Scientist: The target is a GIN domain-containing protein from Aeromonas veronii.
Target sequence: VERQQVLGDGVTRVLAGVPATLHLVAGEPRGILIKGQENLLPYLELTESGDKLEIEVKEGYRLDPTEPLELTITLPVLNELALAGTGNGDLSGFKGDELVLSVAGTGDIVASQLEV
Starting antibody Fv, VH and VL, each numbered sequentially along its own chain: VH: QVQLVQSGAEVKKPGSSVKVSCKASGGTFSSEIIGWVRQAPGQGLEWVGSVMIVFSFANYARKFQGRVTITADKSSNIAYMELTSLRFEDTAVYYCARVHTYSPGGIRIRGFNTFDVWGQGTTVTVSS VL: QSALTQPPSASGSPGQSVTISCTGTYNDVGDYNYVSWYQQHAGKVPKLMIFEDSKRPSGVPDRFSGSKSGNTASLTVSGLQAEDEADYYCSSYAGDDNEVVFGGGTKLTVL

Computed backbone of the complex, before any changes:
């Protein structure tokens, strides 16, 4: 199933500790598209604080997807992407002064078409 | 600018546990990762594990799996390493170190092995 | 036992160049696994000298250079000075084990 979610206007930093693939795309309109198993989506917690979006598994739970869990995040500027756990990320089309990438765990970040 | 300050030296008996702390200050990023690296007397550097502070997400060297727990307190920006069932060969200096975060230069990034700021070290001596 | 192999020692005279090698597998050193290099003087904490195979942190002299070819990373110290006498460690991310690994270290002596 798919679920769309609003992304706040000031978000430029994305931090994710979920077993998901994140697709970060430079552009407008801002938004988050979540694609995955219907029974898992209620346990994803997306929290905005200032310029950050934190994506976590609901406290006390562990996700073990049997089908791809994917988040597509569209925003004009990305300054930070952090991944923890088994999730992967890819980014394309971002420009700007600063982009910080961090990976903890087994995931990879793949970047293309960057001007930073 | 970023500083890492570790807890003081410890003398422990075999079979006991030790918990070393590492307070990070002066950092500006939300996604700081603190690694733990030890050095036995006269030996080289050995990675024990790391933690991403924001999620308290830890990764451990297989050699230490089951005996080490690495945690973090996001509010105080302190990382902890606890090693249990201590043996004589665990005698070492234990360093915490910050993983350096860079603008991307390559097309793929996996796990980080770049430690740009080091704590002063905590000597742990296991003696009967 | 290190997954990264370094020579245990290296030496050179002042003003000369010395290259220290660091050899692993494709999954440890190859195209996608960044190598870093650390200098450690006796009794001191390690210091990062090279990251992402060839980049220098601010404050590290350009006589320190890094390169990588195939499964071997290299640290070259040119214009050797007495203060370069130290232990040098390479480090990478071991892709098969998902661990940070260090080489066994190379003691550099300035003659």
């Amino acid at each position: 199933v798919e679920r769309q979610q609003v992304l706040g206007d000031g978000v430029t930093r994305v931090l994710a500790g979920v077993p998901a693939t994140l697709h970060l795309v430079a552009g407008e309109p801002r938004g988050i598209l979540i694609k995955g198993q219907e029974n898992l989506l209620p346990y994803l917690e997306l929290t905005e604080s200032g310029d950050k979006l934190e994506i976590e598994v609901k406290e006390g739970y562990r996700l073990d997807p049997t089908e791809p869990l994917e988040l597509t995040i569209t925003l004009p500027v990305l300054n930070e992407l952090a991944l923890a756990g088994t999730g992967n990320g890819d980014l394309s089309g971002f420009k700007g002064d600063e982009l910080v990438l961090s990976v903890a765990g087994t995931g990879d970040i793949v970047a293309s078409q960057l001007e930073v | 600018q970023v500083q890492l300050v570790q807890s003081g030296a410890e003398v422990k008996k075999p079979g006991s546990s030790v918990k070393v702390s590492c307070k990070a200050s002066g950092g500006t990023f939300s996604s700081e990762i603190i690694g733990w690296v030890r050095q036995a007397p006269g030996q080289g550097l050995e990675w024990v594990g790391s933690v991403m502070i924001v999620f308290s997400f830890a990764n451990y060297a297989r050699k230490f799996q089951g005996r080490v727990t690495i945690t973090a307190d996001k509010s105080s920006n302190i990382a902890y390493m606890e090693l249990t069932s201590l043996r004589f060969e665990d005698t070492a200096v234990y360093y915490c170190a910050r993983v350096h975060t860079y603008s991307p230069g390559g097309i793929r990034i996996r796990g980080f092995n770049t430690f740009d700021v080091w704590g002063q070290g905590t000597t742990v001596t296991v003696s009967s | 036992q290190s997954a990264l192999t370094q020579p245990p020692s290296a030496s050179g005279s002042p003003g000369q160049s010395v290259t220290i090698s660091c050899t692993g597998t494709y999954n440890d050193v190859g195209d996608y696994n960044y190598v870093s290099w650390y200098q450690q003087h006796a009794g001191k904490v390690p210091k990062l000298m090279i990251f992402e195979d060839s980049k220098r942190p601010s404050g590290v002299p350009d006589r320190f250079s890094g390169s990588k070819s195939g499964n071997t990373a290299s640290l070259t110290v040119s214009g050797l000075q007495a203060e370069d006498e130290a232990d040098y460690y390479c480090s990478s991310y071991a892709g098969d084990d998902n661990e940070v690994v260090f080489g066994g270290g190379t003691k550099l002596t300035v003659l």
Every structure and every binding effect discussed here is computed; none is measured.

Scientist: Trial 1 is VH Arg108 to Glu, in CDR-H3. The arginine forms a salt bridge with target Asp108 and rests against target Val110. Does the Arg108 to Glu variant retain less affinity for the target than the parent sequence?

Colleague: No, it is predicted to retain about the same, so the parent sequence stays. Glu108 finds no steady partner, probably because its negative charge cannot pair with an aspartate. VH Ser30 gains a contact with target Leu15, but the contacts don't settle why the lost salt bridge costs so little.

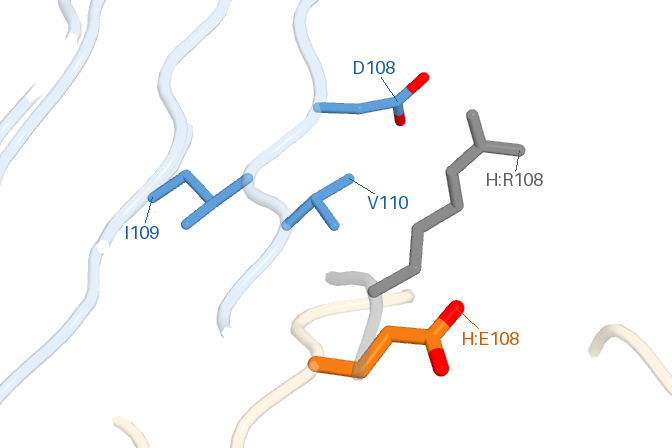
VH Arg108 to Glu, with the old side chain in gray, the new one in orange, and target Asp108, Ile109 and Val110 in blue. Each close-up shows one of several predicted models, with close polar atoms joined by dashes; the text counts only contacts that most of the models share.

Scientist: Trial 2 combines three VH mutations: Val54 to Lys in CDR-H2, and Tyr102 to Asp and Pro104 to Phe in CDR-H3. Val54 sits on target Leu15. Tyr102 only grazes target Leu99, Val100 and Leu101, while Pro104 lies against target Leu99, Leu101, Leu114 and Val116. Tell me if this trio compromises binding.

Colleague: Yes, binding is predicted to be weaker, and the parent sequence stays. Lys54 does pair with target Glu54, but VH Lys74 loses its own salt bridge to that same glutamate. Asp102 has no steady contact, and Phe104 merely brushes target Glu98. A likely factor is the greasy contact given up at 54 and 104, though the trial can't separate the three.

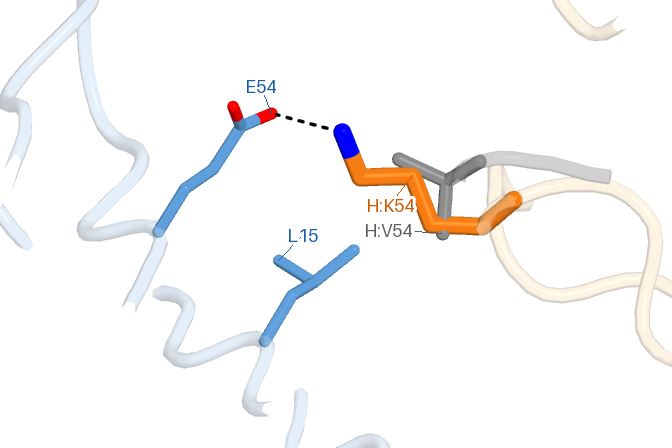
VH Val54 to Lys, shown with target Leu15 and Glu54.

Scientist: Trial 3 is VH Ser31 to Asn in CDR-H1, with Pro104 to Val and Arg110 to Ser in CDR-H3. Ser31 hydrogen-bonds to target Glu80 and Ser102, Pro104 covers the hydrophobic patch just described, and Arg110 forms a salt bridge with target Asp108. Could you give me your best estimate of whether this trio strengthens, weakens or preserves binding to the target?

Colleague: Weakens, by a wide margin in this prediction. The parent sequence stays. The model can't place the variant reliably, so there are no new contacts to read. Ser110 has no charge to offer Asp108, which may contribute, but the blame can't be divided.

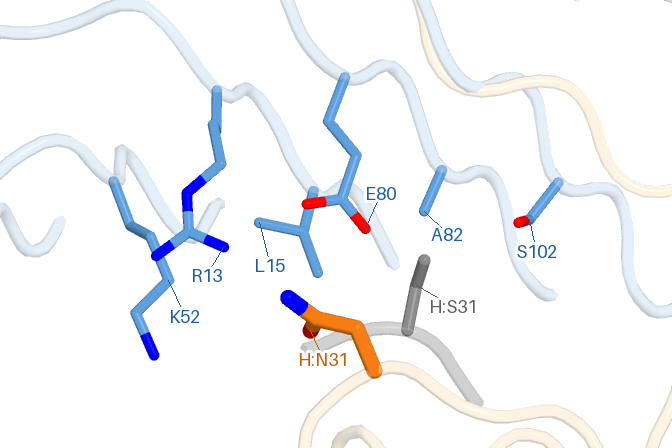
VH Ser31 to Asn, laid onto the earlier design's pose, with target Arg13, Leu15, Lys52, Glu80, Ala82 and Ser102.

Scientist: Trial 4 joins VH Phe29 to Ser in CDR-H1, VH Phe57 to Trp in CDR-H2 and VL Tyr93 to Asn in CDR-L3. Phe29 touches target Val100. Phe57 covers target Ala84, Gly85, Ala104 and Gly105. Tyr93 hydrogen-bonds to the backbone of target Gly105. Does this triple variant retain less affinity for the target than the parent sequence?

Colleague: No, the prediction is about the same affinity, and the parent sequence stays. Trp57 keeps all four of the old contacts, plausibly because it is also a large aromatic. Ser29 swaps Val100 for a hydrogen bond to target Glu80, while Asn93 loses its steady contact.

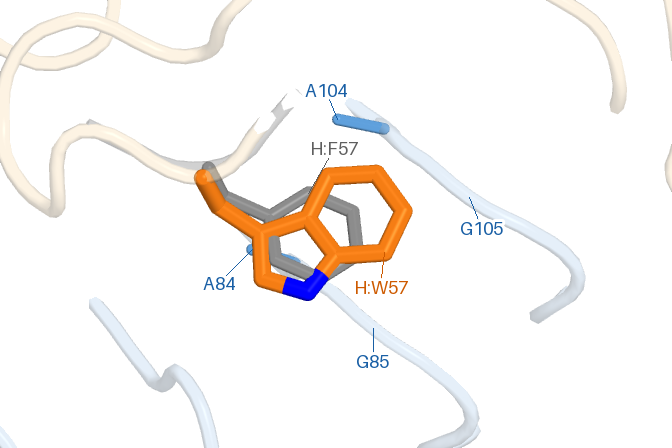
VH Phe57 to Trp, with target Ala84, Gly85, Ala104 and Gly105.

Scientist: Trial 5 takes VH Phe29 to Tyr, VH Gly111 to Leu in CDR-H3 and VL Val29 to Ile in CDR-L1. Phe29 touches target Val100, Gly111 lightly meets target Val103 and Gly107, and VL Val29 has no steady contact. Tell me if this trio compromises binding.

Colleague: It doesn't; binding is predicted to be stronger, and all three mutations carry forward in a new parent sequence. Tyr29 keeps Val100 and adds a hydrogen bond to target Glu98, which its hydroxyl makes possible. Leu111 and VL Ile29 touch nothing steadily. Elsewhere, VH Asn59 now hydrogen-bonds to the backbone of target Ala104, and VH Arg110 to target Ser102. Tyr29 is the clearest candidate, but it isn't isolated.

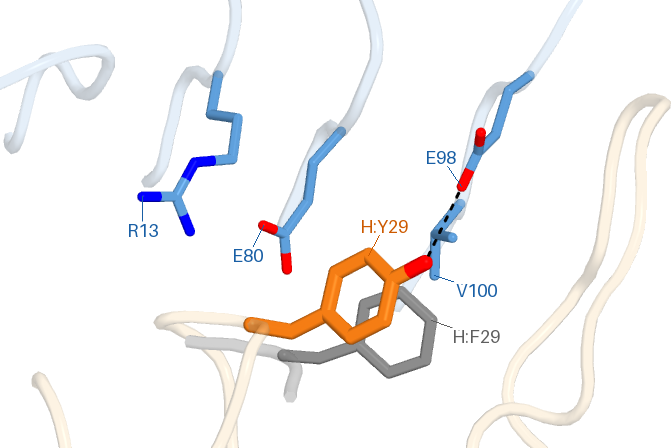
VH Phe29 to Tyr, with target Arg13, Glu80, Glu98 and Val100.

Scientist: Trial 6 is a single mutation, VH Leu111 to Arg, at the CDR-H3 position that has no steady contact. Could you give me your best estimate of whether it strengthens, weakens or preserves binding to the target?

Colleague: Preserves it, by this prediction, so Leu111 stays in the parent sequence. Arg111 forms a salt bridge with target Asp108, hydrogen-bonds to the backbone of target Gly107 and touches target Val103. The pose shifts, though. VH Met52 gains target Ser102, while Val54 loses target Glu54, Asn59 loses the Ala104 backbone, and Gly106 loses its backbone pairing with target Asp97. The gains and losses may roughly cancel.

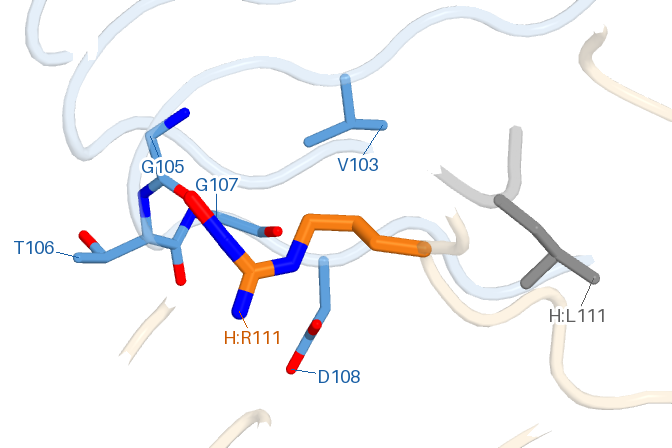
VH Leu111 to Arg, with the old binder laid onto the new pose and target Val103, Gly105, Thr106, Gly107 and Asp108.

Scientist: Trial 7 is VH Ser31 to Phe, Asn59 to Tyr in CDR-H2 and Ile107 to Val in CDR-H3. Ser31 hydrogen-bonds to target Glu80, Asn59 to the backbone of target Ala104, and Ile107 sits among target Leu99, Leu101 and Leu114. Does this triple variant retain less affinity for the target than the parent sequence?

Colleague: Yes, far less is predicted, and the parent sequence stays. Again the modelled position is too uncertain to interpret. Phe31 is much bulkier than serine and may not fit, but the other two changes could matter as well.

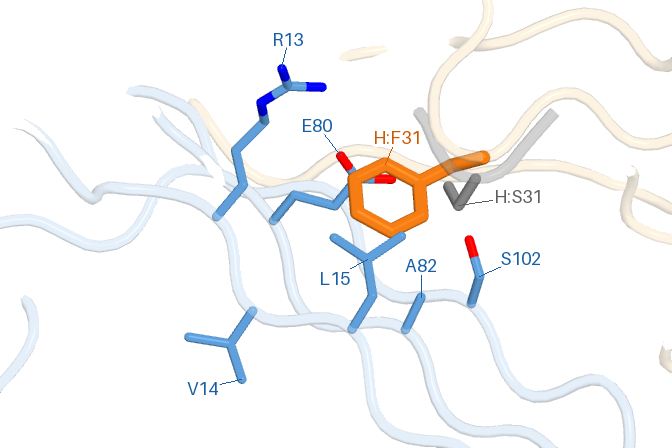
VH Ser31 to Phe, laid onto the earlier design's pose, with target Arg13, Val14, Leu15, Glu80, Ala82 and Ser102.

Scientist: Trial 8 is VH Phe55 to Val in CDR-H2, with Gly106 to Tyr and Ile109 to Val in CDR-H3. Phe55 spans target Leu15, Ala16, Gly17, Glu56 and Ala84. Gly106 pairs through its backbone with target Asp97 and Leu99, and Ile109 lightly meets target Leu101. Tell me if this trio compromises binding.

Colleague: Yes, binding is predicted to be badly compromised. The parent sequence stays. No trustworthy placement emerges. Valine is smaller than phenylalanine and probably can't cover as much of that surface, yet Tyr106 and Val109 remain possible causes too.

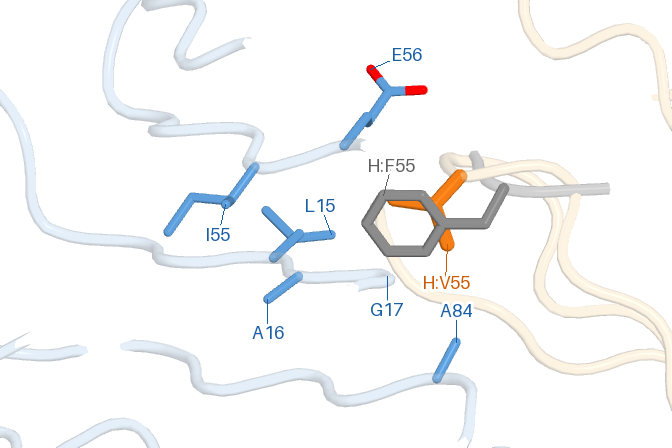
VH Phe55 to Val, with target Leu15, Ala16, Gly17, Ile55, Glu56 and Ala84.

Scientist: Trial 9 is VH Tyr29 to Ile and Ser30 to Phe in CDR-H1, with Val54 to Phe in CDR-H2. Tyr29 hydrogen-bonds to target Glu98 and touches Val100. Ser30 hydrogen-bonds to target Arg13 and touches Leu15 and Lys52. Val54 meets target Leu15 and Glu54. Could you give me your best estimate of whether this trio strengthens, weakens or preserves binding to the target?

Colleague: Weakens, and severely, by this prediction. The parent sequence stays, and the variant's pose is unreliable. Ile29 and Phe30 both lack the polar side-chain groups they replace, a plausible part of the loss, but nothing separates them from Phe54.

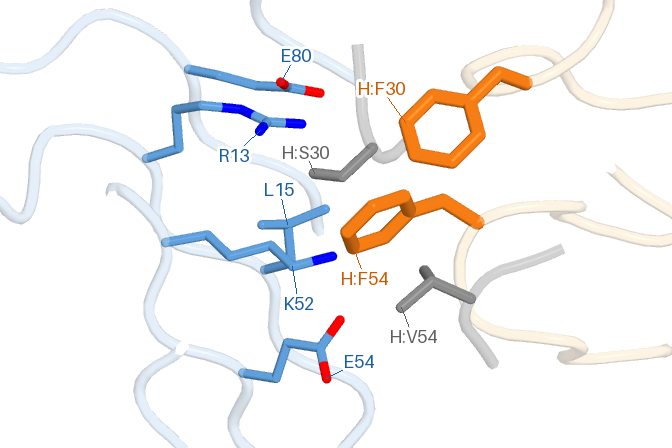
VH Ser30 to Phe and Val54 to Phe, with target Arg13, Leu15, Lys52, Glu54 and Glu80.

Scientist: Trial 10 is VH Ser31 to His alone. The serine hydrogen-bonds to target Glu80. Does the Ser31 to His variant retain less affinity for the target than the parent sequence?

Colleague: Yes, far less by prediction, and the parent sequence stays. The model loses a dependable pose, this time with only one mutation to account for it. Histidine, like the asparagine and phenylalanine tried earlier, is larger than serine, so space is probably tight here.

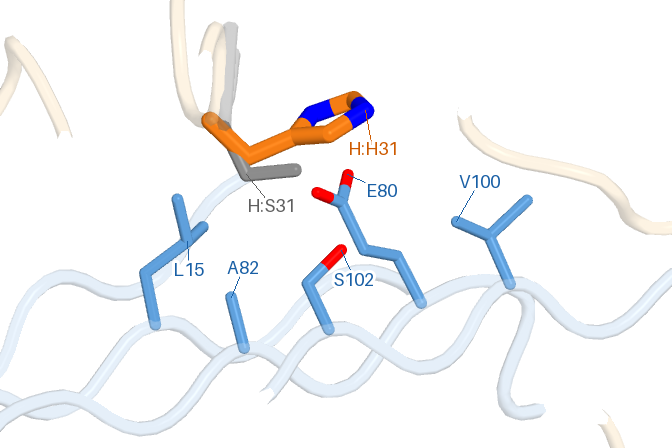
VH Ser31 to His, with target Leu15, Glu80, Ala82, Val100 and Ser102.

Scientist: Trial 11 brings back VH Leu111 to Arg, now with VH Ser103 to Gly in CDR-H3 and VL Asp53 to Val in CDR-L2. None of the three old residues has a steady contact. Tell me if this trio compromises binding.

Colleague: It doesn't; it is predicted to strengthen it, and all three mutations enter the new parent sequence. Arg111 pairs with target Asp108, hydrogen-bonds to the backbones of target Gly105 and Gly107, and touches Val103. Ser31 gains hydrogen bonds to target Glu80, through its backbone, and to Ser102, while Met52 meets Ser102. Ser30 loses Arg13, Val54 loses Glu54, and Asn59 loses the Ala104 backbone. Arg111 alone came out even, so it can't take sole credit; Gly103 and VL Val53 touch nothing steadily, and their part is unexplained.

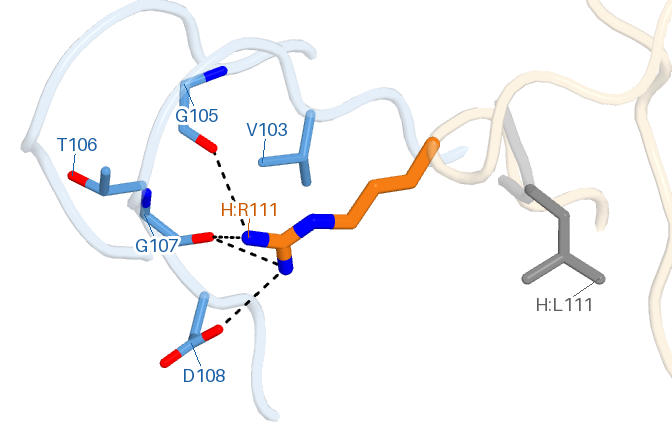
VH Leu111 to Arg, with the old binder laid onto the new pose and target Val103, Gly105, Thr106, Gly107 and Asp108.

Scientist: Trial 12 is VL Ala94 to Leu in CDR-L3, where the alanine has no steady contact. Could you give me your best estimate of whether it strengthens, weakens or preserves binding to the target?

Colleague: Strengthens, by this prediction, and Leu94 joins the parent sequence. It has no steady contact either, so the contacts don't explain the gain.

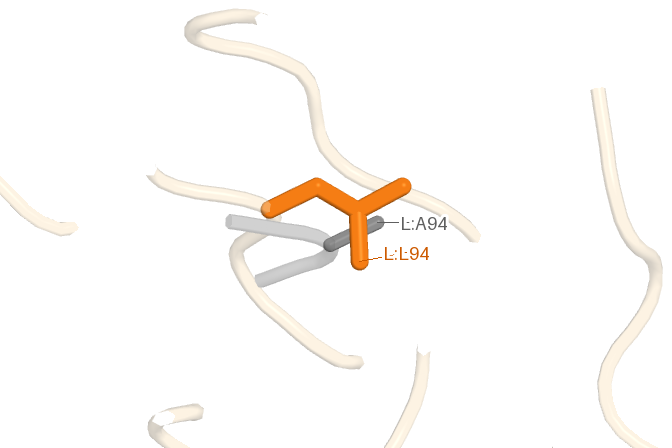
VL Ala94 to Leu, with no target residue close enough to be drawn.

Scientist: Trial 13 is VH Ile107 to Lys, Arg110 to Phe and Arg111 to Val, all in CDR-H3. Ile107 touches target Val116. Arg110 pairs through its backbone with target Leu101 and Val103, and also hydrogen-bonds to Ser102. Arg111 holds Asp108, the backbones of Gly105 and Gly107, and Val103. Does this triple variant retain less affinity for the target than the parent sequence?

Colleague: Yes, far less is predicted, and the parent sequence stays. Lys107 and Val111 have no steady contacts, and Phe110 keeps only touches on Leu101 and Ser102. Backbone pairing from Gly106 and Arg108 to target Leu99 goes too. Valine can't replace arginine's charge opposite Asp108, a likely contributor among three.

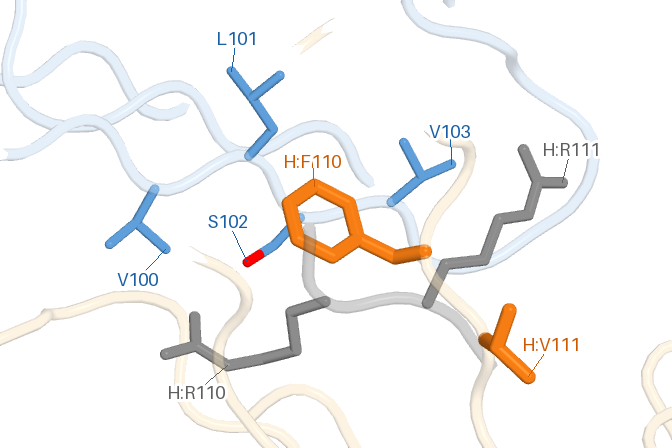
VH Arg110 to Phe and Arg111 to Val, with the old binder laid onto the new pose and target Val100, Leu101, Ser102 and Val103.

Scientist: Trial 14 is VH Tyr29 to His, Ser30 to Thr and Ile109 to Met. Tyr29 touches target Glu80 and Val100 and hydrogen-bonds to Glu98. Ser30 touches Leu15 and hydrogen-bonds to Lys52 and, through its backbone, to Glu80. Ile109 grazes Leu101. Tell me if this trio compromises binding.

Colleague: Yes, it is predicted to bind less well, and the parent sequence stays. His29 keeps only Val100. Thr30 holds Glu80 and touches Lys52 but loses Leu15, and Met109 sits more firmly on Leu101. VH Arg108 gains a salt bridge with target Glu98, while Lys74 loses one with Glu56 and Arg111 loses the Gly105 backbone. The lost Tyr29 contacts may matter, but the mutations aren't separated.

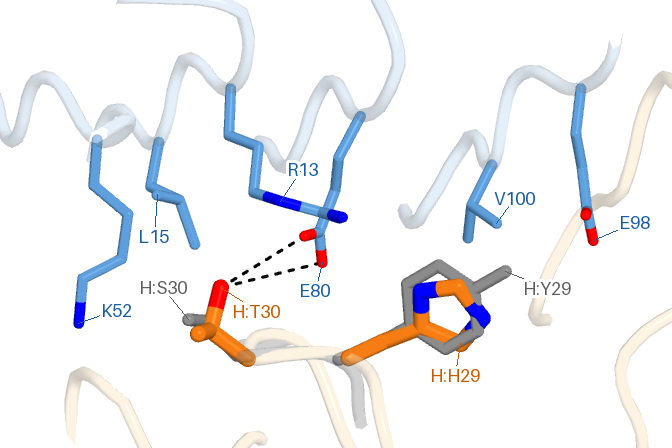
VH Tyr29 to His and Ser30 to Thr, with target Arg13, Leu15, Lys52, Glu80, Glu98 and Val100.

Scientist: So which design ends up on top?

Colleague: The one from trial 12, predicted to bind far better than the start.
Final design, VH and VL: VH: QVQLVQSGAEVKKPGSSVKVSCKASGGTYSSEIIGWVRQAPGQGLEWVGSVMIVFSFANYARKFQGRVTITADKSSNIAYMELTSLRFEDTAVYYCARVHTYGPGGIRIRRFNTFDVWGQGTTVTVSS VL: QSALTQPPSASGSPGQSVTISCTGTYNDIGDYNYVSWYQQHAGKVPKLMIFEVSKRPSGVPDRFSGSKSGNTASLTVSGLQAEDEADYYCSSYLGDDNEVVFGGGTKLTVL

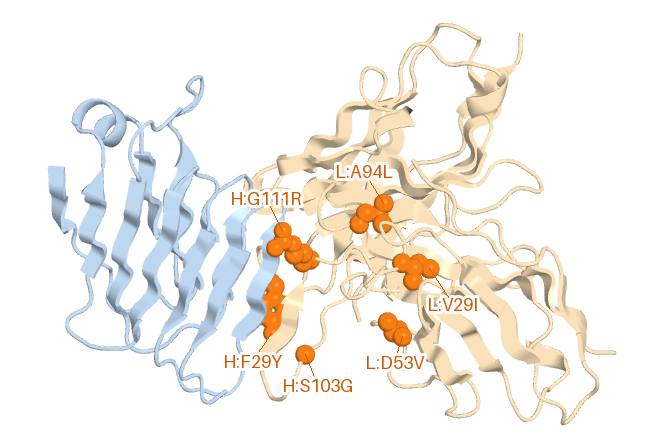
The whole final complex, with the target in pale blue, the binder in pale orange, and the side chains that differ from the start as orange spheres.

Scientist: What does this target want from a binder?

Colleague: The predictions favor a small serine at VH 31, the clearest lesson, since histidine alone is enough to ruin the modelled binding. They also favor tyrosine at VH 29, which reaches Val100 and Glu98, though it was never tested alone. In CDR-H2, large aromatics at 55 and 57 cover the surface around Leu15 and Ala84 to Gly105; tryptophan seems tolerable at 57. Val54 is best left alone, as lysine and phenylalanine there both appear only in losing trios.

Scientist: And CDR-H3?

Colleague: Keep the stretch from Gly106 to Arg111 that pairs with the target's edge, backbone to backbone. Changes at 106, 107, 109 and 110 all sit in losing combinations, so caution is fairer than blame. Arginine at 111 suits Asp108, though its benefit shows only in company. Charge at 108 looks less critical, since glutamate was tolerated in the starting design. In VL, Leu94 is favored for reasons the contacts don't show. Above all, avoid bulk at VH 31, and be wary of trading away the greasy contacts of CDR-H2. Whether any of these designs truly binds remains unknown.